Designing a minibinder against ribosomal protein bS16

The site on small ribosomal subunit protein bS16, from Hamiltonella defensa subsp. Acyrthosiphon pisum, poses a mixed chemical problem. Aromatic and aliphatic side chains lie among arginines, lysines and a glutamate, so a binder must cover a hydrophobic surface while accommodating charges that are costly to strip of water.

Target sequence: MVKIRLARHGSKKRPFYQIVVSDSRNARDGRFLENVGFFNPVASGKAEKLRLNIDRIEHWKNVGAELSERVQALVKAEKKNLQTAS

Starting binder, 64 residues: QSSDEDDDEEFMEDLIDAWEKNGDPTILAILRYFFLEEVKKKRGALPPAAKKILKIFAKAIKKQ

Here is the predicted structure of the unmutated complex.
Amino acid sequence: MVKIRLARHGSKKRPFYQIVVSDSRNARDGRFLENVGFFNPVASGKAEKLRLNIDRIEHWKNVGAELSERVQALVKAEKKNLQTAS
Amino acid sequence: QSSDEDDDEEFMEDLIDAWEKNGDPTILAILRYFFLEEVKKKRGALPPAAKKILKIFAKAIKKQ
Repeated sequence: MVKIRLARHGSKKRPFYQIVVSDSRNARDGRFLENVGFFNPVASGKAEKLRLNIDRIEHWKNVGAELSERVQALVKAEKKNLQTAS
Repeated sequence: QSSDEDDDEEFMEDLIDAWEKNGDPTILAILRYFFLEEVKKKRGALPPAAKKILKIFAKAIKKQ
């Protein structure tokens, strides 16, 4: 019903993903309930490549939202990167 | 539906391309976790991008 998914923006050579909470019943026209982060795979070394609002994502998950597999991969990678980057 | 599978393929291709351009370990970690989930879900049929991903992992091991 409620799902956390990626919404792809940008061009074919410059993708930009927003991480959005949406209701699958009303998920037409790209409307969403909340933006909880972004993923920019082509970000330069200074620009932030991945940002996740983990607290909001966990909140939605706890109230029954389903995470897409693409979002799950981002969350797992962010948690590992935070551990190793420090 | 086929649009969901196209979206997964596009996501993997975006990550592959980004990894080849910048070599960012964050990209590799995302590919690893996403690929593992795809393998768990569909044991018998790997997507076309899976071959490219396996080559990326092999190259990363060699650089170590």

The structures and binding effects described here are computed predictions, not experimental findings. Changes always refer to the binder, and three-letter residue names refer to the target unless marked otherwise.

At the start, the binder's first helix lies against Leu6, Arg8, Tyr17 and Phe39, while its second runs along the target helix carrying Glu69 through Ala77. Each candidate is built on the best design so far, the reference, and compared with it.

1. This candidate changes aspartate 7 to glutamate, alanine 29 to leucine and glutamate 38 to methionine. The old residues respectively graze Arg70, graze Ala77 and sit near the like-charged Glu69. Predicted affinity rises, and all three changes enter the reference. Binder Glu7 forms a salt bridge with Arg70, the leucine rests on Ala77 and Lys80, and the methionine finds no stable partner. Longer reach, added packing and less repulsion could each contribute.

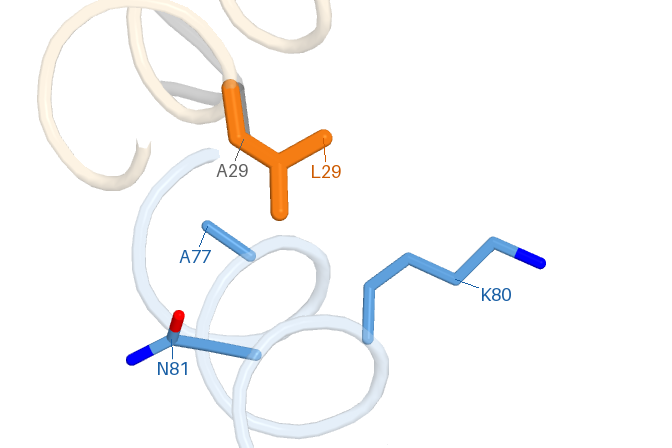
Alanine 29 to leucine beside target Ala77, Lys80 and Asn81, with the old side chain gray, the new one orange and target residues blue. In every panel, a dashed line is a polar contact in that particular model; the description keeps to bonds found in a majority of the models.

2. Next come aspartate 4 to proline, asparagine 22 to glutamine and phenylalanine 34 to leucine. The first two only skim the target, while the phenylalanine lies against Glu69, Arg70 and Ala73. The candidate should bind as well as the reference, which stays. The glutamine hydrogen-bonds to Lys49 and the Pro41 backbone, but the leucine misses Glu69, so gains and losses may cancel.

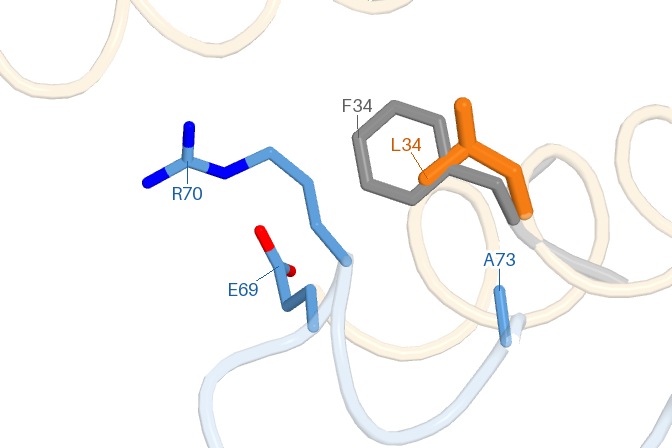
Phenylalanine 34 to leucine, with target Glu69, Arg70 and Ala73.

3. Alanine 18 to leucine, lysine 21 to aspartate and aspartate 24 to serine replace residues that respectively touch Pro41, brush Lys13 and pair with Lys49. The changes make no predicted difference to binding and are dropped. The leucine adds Pro15 and Val42 to its neighbours, perhaps offsetting the salt bridge that serine gives up.

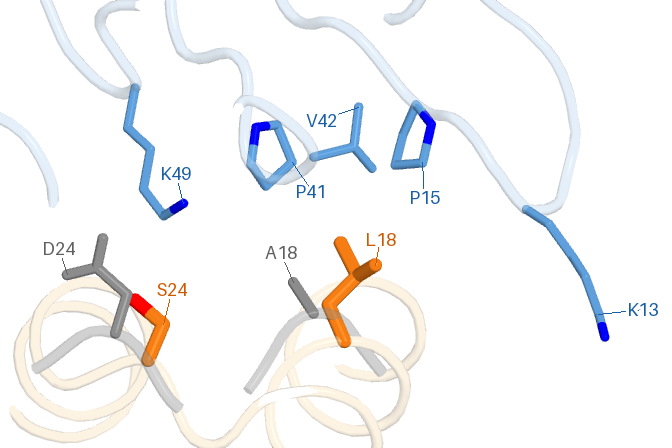
Alanine 18 to leucine and aspartate 24 to serine, with target Pro15, Pro41, Val42 and Lys49.

4. Tyrosine 33 to glutamate removes a second-helix ring lying across Ala73, Lys76 and Ala77. Compared with the reference, it produces equivalent modelled binding and is not kept. Glutamate retains those neighbours and pairs with Lys80, so charge attraction seems to compensate for the lost aromatic surface.

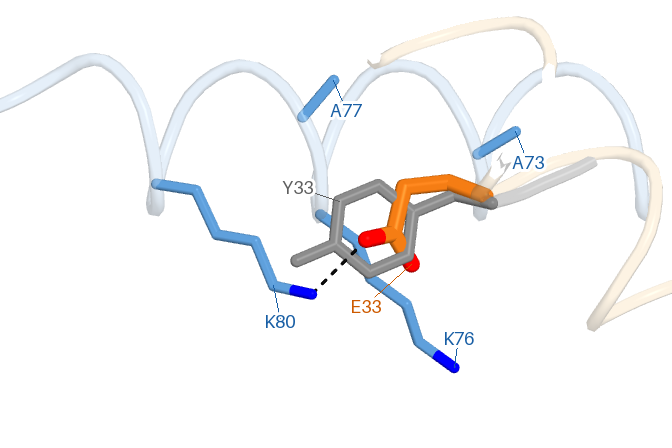
Tyrosine 33 to glutamate, with target Ala73, Lys76, Ala77 and Lys80.

5. Tyrosine 33 to glutamate returns with asparagine 22 to glutamate and glutamate 37 to leucine. The asparagine hardly engages the target, while binder Glu37 touches Glu69 and Gln72 and pairs with Lys76. The predicted consequence is stronger binding, and all three carry forward. Binder Glu22 and Glu33 form salt bridges with Lys49 and Lys80 respectively, and the leucine spans Glu69, Gln72, Ala73 and Lys76. Since the change at 33 is neutral alone, the gain probably needs one or both of the others.

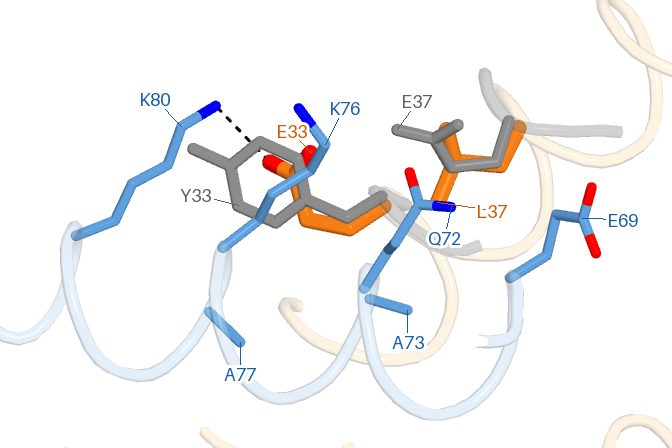
Tyrosine 33 to glutamate and glutamate 37 to leucine, with target Glu69, Gln72, Ala73, Lys76 and Lys80.

6. This candidate combines aspartate 4 to glutamine, phenylalanine 11 to tryptophan and isoleucine 30 to tyrosine. The aspartate now pairs with Arg70, the phenylalanine nestles among Leu6, Tyr17, Phe39, Arg70 and Leu74, and the isoleucine meets Phe39, Leu74 and Ala77. Predicted affinity falls, so the reference stands. Both larger rings keep those neighbours and the tyrosine adds Leu50, but the salt bridge goes and binder Ile27 leaves Phe39 and Pro41. The extra bulk may wedge the surfaces apart.

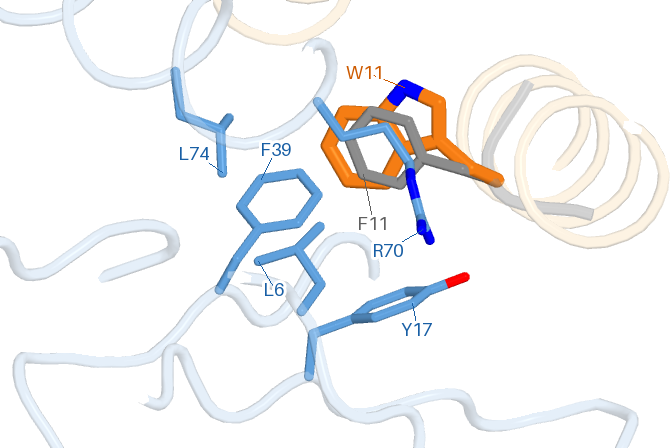
Phenylalanine 11 to tryptophan among target Leu6, Tyr17, Phe39, Arg70 and Leu74.

7. Aspartate 4 to glutamate lengthens the acid that meets Arg70 from the binder's opening loop. This should bind as tightly as the reference and is set aside. A backbone hydrogen bond goes but the salt bridge survives, suggesting either acid serves.

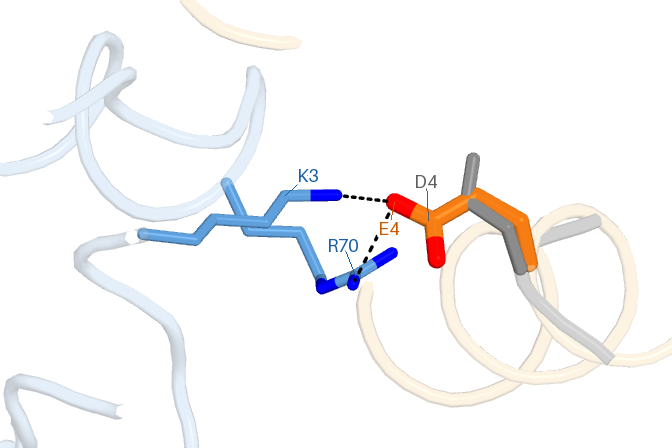
Aspartate 4 to glutamate, with target Lys3 and Arg70.

8. Glutamate 10 to proline replaces a first-helix residue that lies along Arg8 and pairs with its charge. The change makes predicted binding worse and is discarded. Proline loses Arg8 and only grazes Tyr17. Lacking a backbone amide hydrogen, it may also disturb the helix.

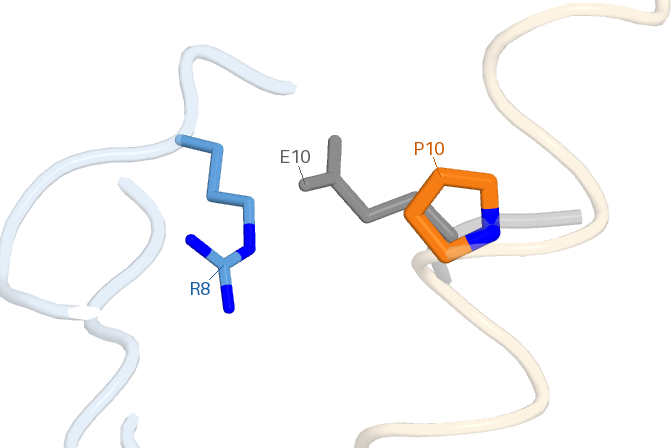
Glutamate 10 to proline beside target Arg8.

9. Glutamine 1 to serine alters the binder's amino terminus, which has no lasting target contact. Against the reference, it produces tighter computed binding and is adopted. Serine has no stable partner either, and binder Asp4 loses its backbone hydrogen bond to Arg70, so the contacts do not explain the gain.

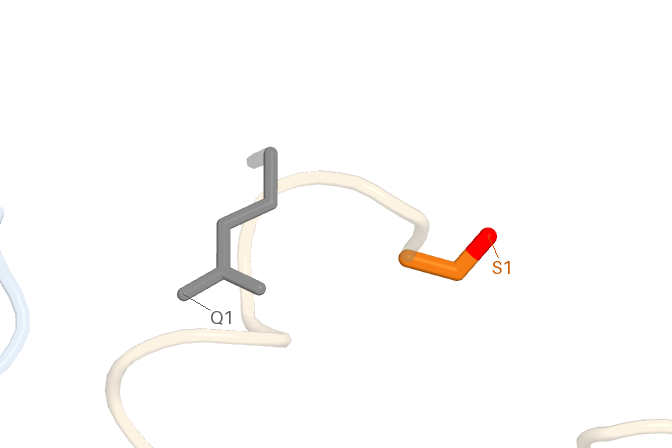
Glutamine 1 to serine, with the old binder overlaid on the new pose and no target residue near enough to draw.

10. Glutamate 10 to glutamine, lysine 21 to glutamine and isoleucine 27 to valine alter the partner of Arg8, a glancing neighbour of Lys13 and a residue touching Phe39, Pro41 and Lys49. The expected result is preserved binding, and the reference stays. Binder Gln10 still lies along Arg8, while valine retains only Lys49. Neither that salt bridge nor the isoleucine's full reach appears essential.

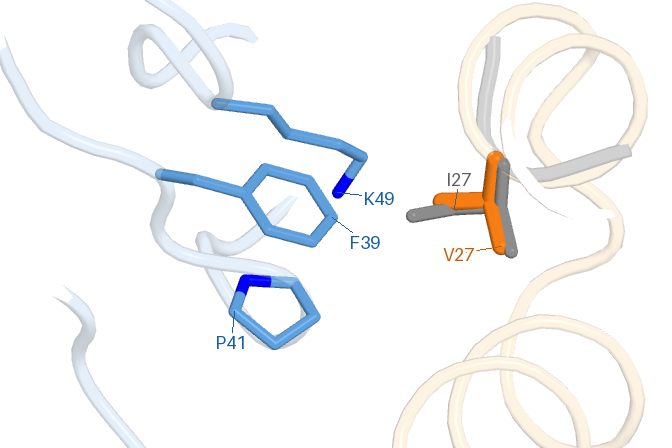
Isoleucine 27 to valine, with target Phe39, Pro41 and Lys49.

11. Glutamate 10 to isoleucine, aspartate 24 to glutamate and leucine 29 to histidine replace charge partners of Arg8 and Lys49 and the residue covering Ala77 and Lys80. Predicted affinity is level, and none is kept. The isoleucine and glutamate still lean on Arg8 and Lys49 without salt bridges, which may suffice, while histidine scarcely reaches the target.

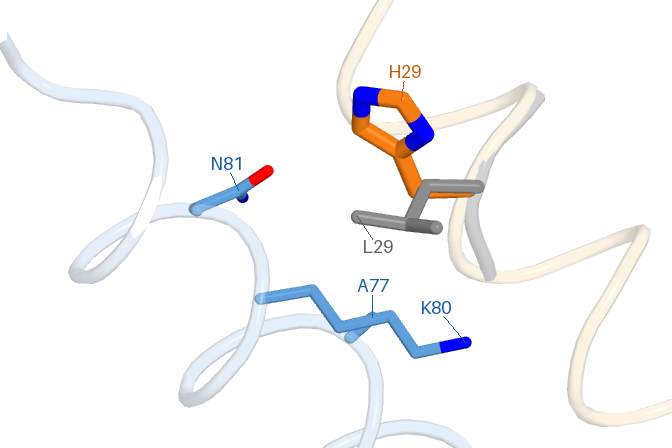
Leucine 29 to histidine, with target Ala77, Lys80 and Asn81.

12. Isoleucine 61 to leucine falls in the third helix, at a position without a stable target contact. The candidate should bind as well as the reference, which remains. Leucine likewise stays out of the interface, probably explaining the tie.

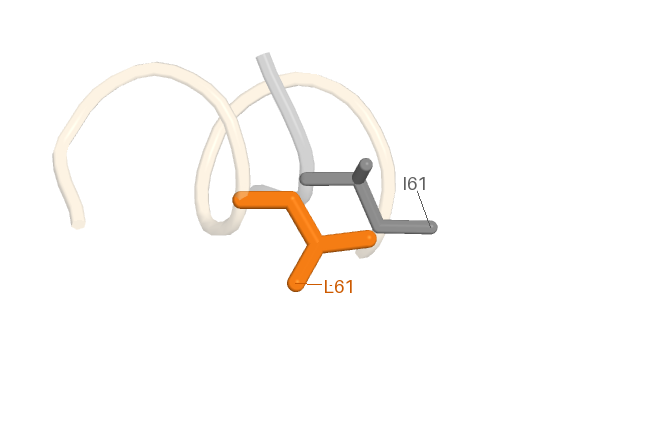
Isoleucine 61 to leucine, with no target residue near enough to draw.

13. Glutamate 10 to arginine reverses the charge paired with Arg8. The binder is predicted to bind no differently, and the change is dropped. The new arginine lies against Arg8 despite their like charges. Together with glutamine and isoleucine, this suggests that proline's penalty comes from lost packing or helix distortion rather than lost charge.

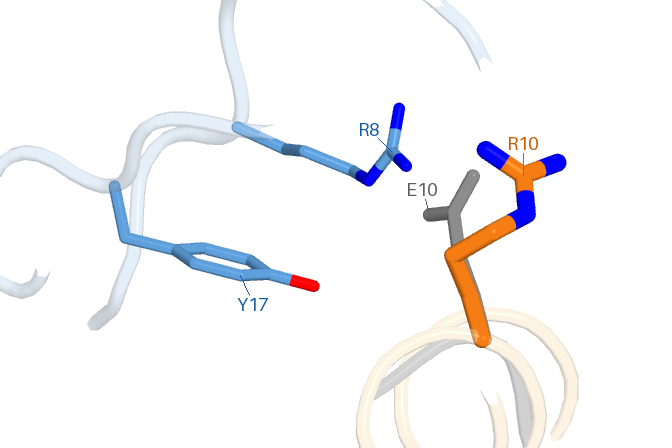
Glutamate 10 to arginine, with target Arg8 and Tyr17.

14. Aspartate 8 to asparagine, phenylalanine 11 to tyrosine and leucine 29 to valine alter a salt bridge to Arg70, the ring beside Tyr17 and Leu74, and the cover over Ala77 and Lys80. Relative to the reference, they produce looser modelled binding and are discarded. Asparagine offers Arg70 only a hydrogen bond, tyrosine loses Leu74 and valine loses Lys80. Weaker charge pairing, a hydroxyl in greasy surroundings or reduced packing could be responsible.

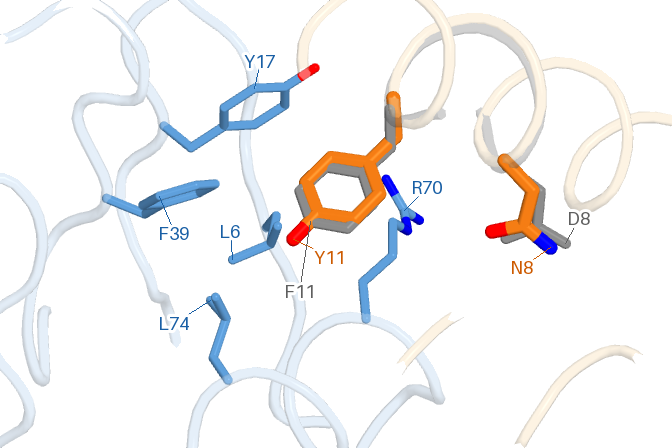
Phenylalanine 11 to tyrosine and aspartate 8 to asparagine, with target Leu6, Tyr17, Phe39, Arg70 and Leu74.

15. Here the changes are arginine 32 to valine, phenylalanine 34 to glycine and lysine 41 to glutamine. The arginine sits near Lys80, the ring covers Glu69, Arg70 and Ala73, and the lysine pairs with Glu69. The predicted consequence is greatly weakened binding, so none is kept. Valine has no stable contact, glycine merely brushes Ala73, and glutamine trades the salt bridge for a hydrogen bond. Glycine is a plausible culprit, since it removes packing and tends to loosen helices, but it is not tested alone.

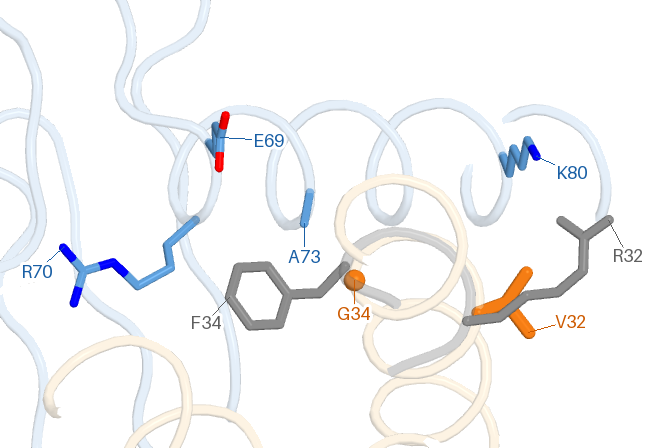
Phenylalanine 34 to glycine and arginine 32 to valine, with target Glu69, Arg70, Ala73 and Lys80.

16. Aspartate 4 to glutamate again replaces a partner of Arg70, now with serine at the binder's terminus. Predicted affinity is on a par with the reference, which stays. Glutamate pairs with both Lys3 and Arg70 but approaches Glu69, whose repulsion may cancel the benefit.

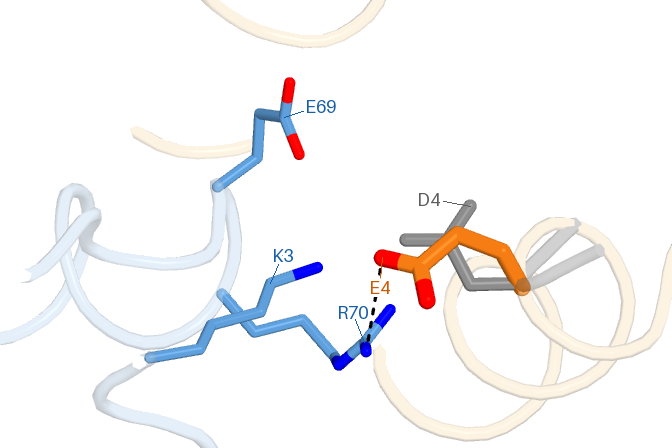
Aspartate 4 to glutamate, with target Lys3, Glu69 and Arg70.

17. Phenylalanine 11 to tryptophan, alanine 18 to tyrosine and leucine 37 to tyrosine enlarge residues facing the Phe39 patch, Pro41 and the helix around Ala73. This candidate should bind far less tightly than the reference and is dropped. Tryptophan keeps the old neighbours and binder Tyr18 adds hydrogen bonds to Lys49 and the Ala43 backbone. However, binder Tyr37 retains only Glu69, and binder Asp4 and Glu22 lose their salt bridges. Together, the larger rings probably keep the helices from seating properly.

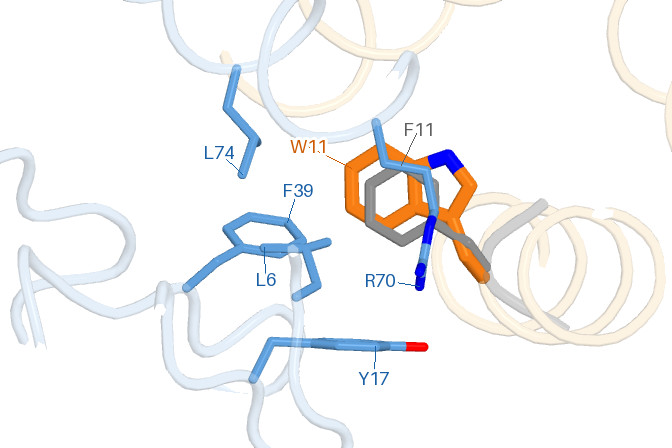
Phenylalanine 11 to tryptophan, with target Leu6, Tyr17, Phe39, Arg70 and Leu74.

The best design is candidate 9, which also carries the changes from candidates 1 and 5. It is predicted to bind far better than the start, and its interface is modelled with confidence.

Final sequence: SSSDEDEDEEFMEDLIDAWEKEGDPTILLILREFFLLMVKKKRGALPPAAKKILKIFAKAIKKQ

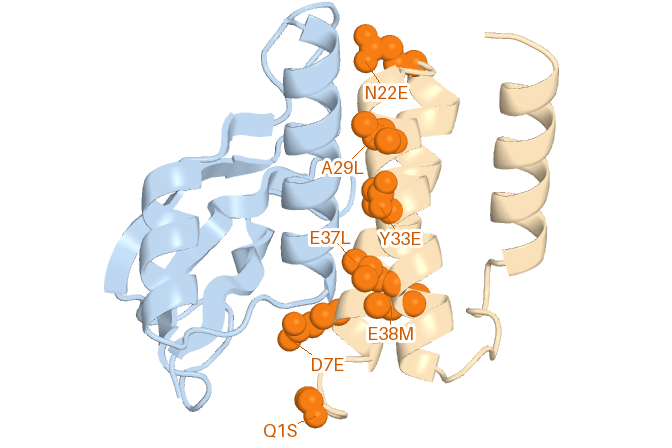
The final complex, with the target pale blue, the binder pale orange and side chains that differ from the start as orange spheres.

The predictions favor a hydrophobic centre edged with acids. Binder Phe11, Leu15, Ile27 and Ile30 cover the patch around target Phe39, while binder Leu29, Phe34 and Leu37 follow the target helix. Acids at binder positions 4, 7 and 8 meet Arg70, those at 22 and 24 meet Lys49, and the one at 33 meets Lys80. Binder Asp14 engages Arg8 and Tyr17, though it is never varied. Not every salt bridge is needed, and position 10 accepts acidic, neutral or basic side chains that lie along Arg8.

The predictions disfavor proline at binder position 10. On the weaker evidence of combined changes, they also argue against glycine at 34, tryptophan or tyrosine at 11, and tyrosine at 18, 30 or 37.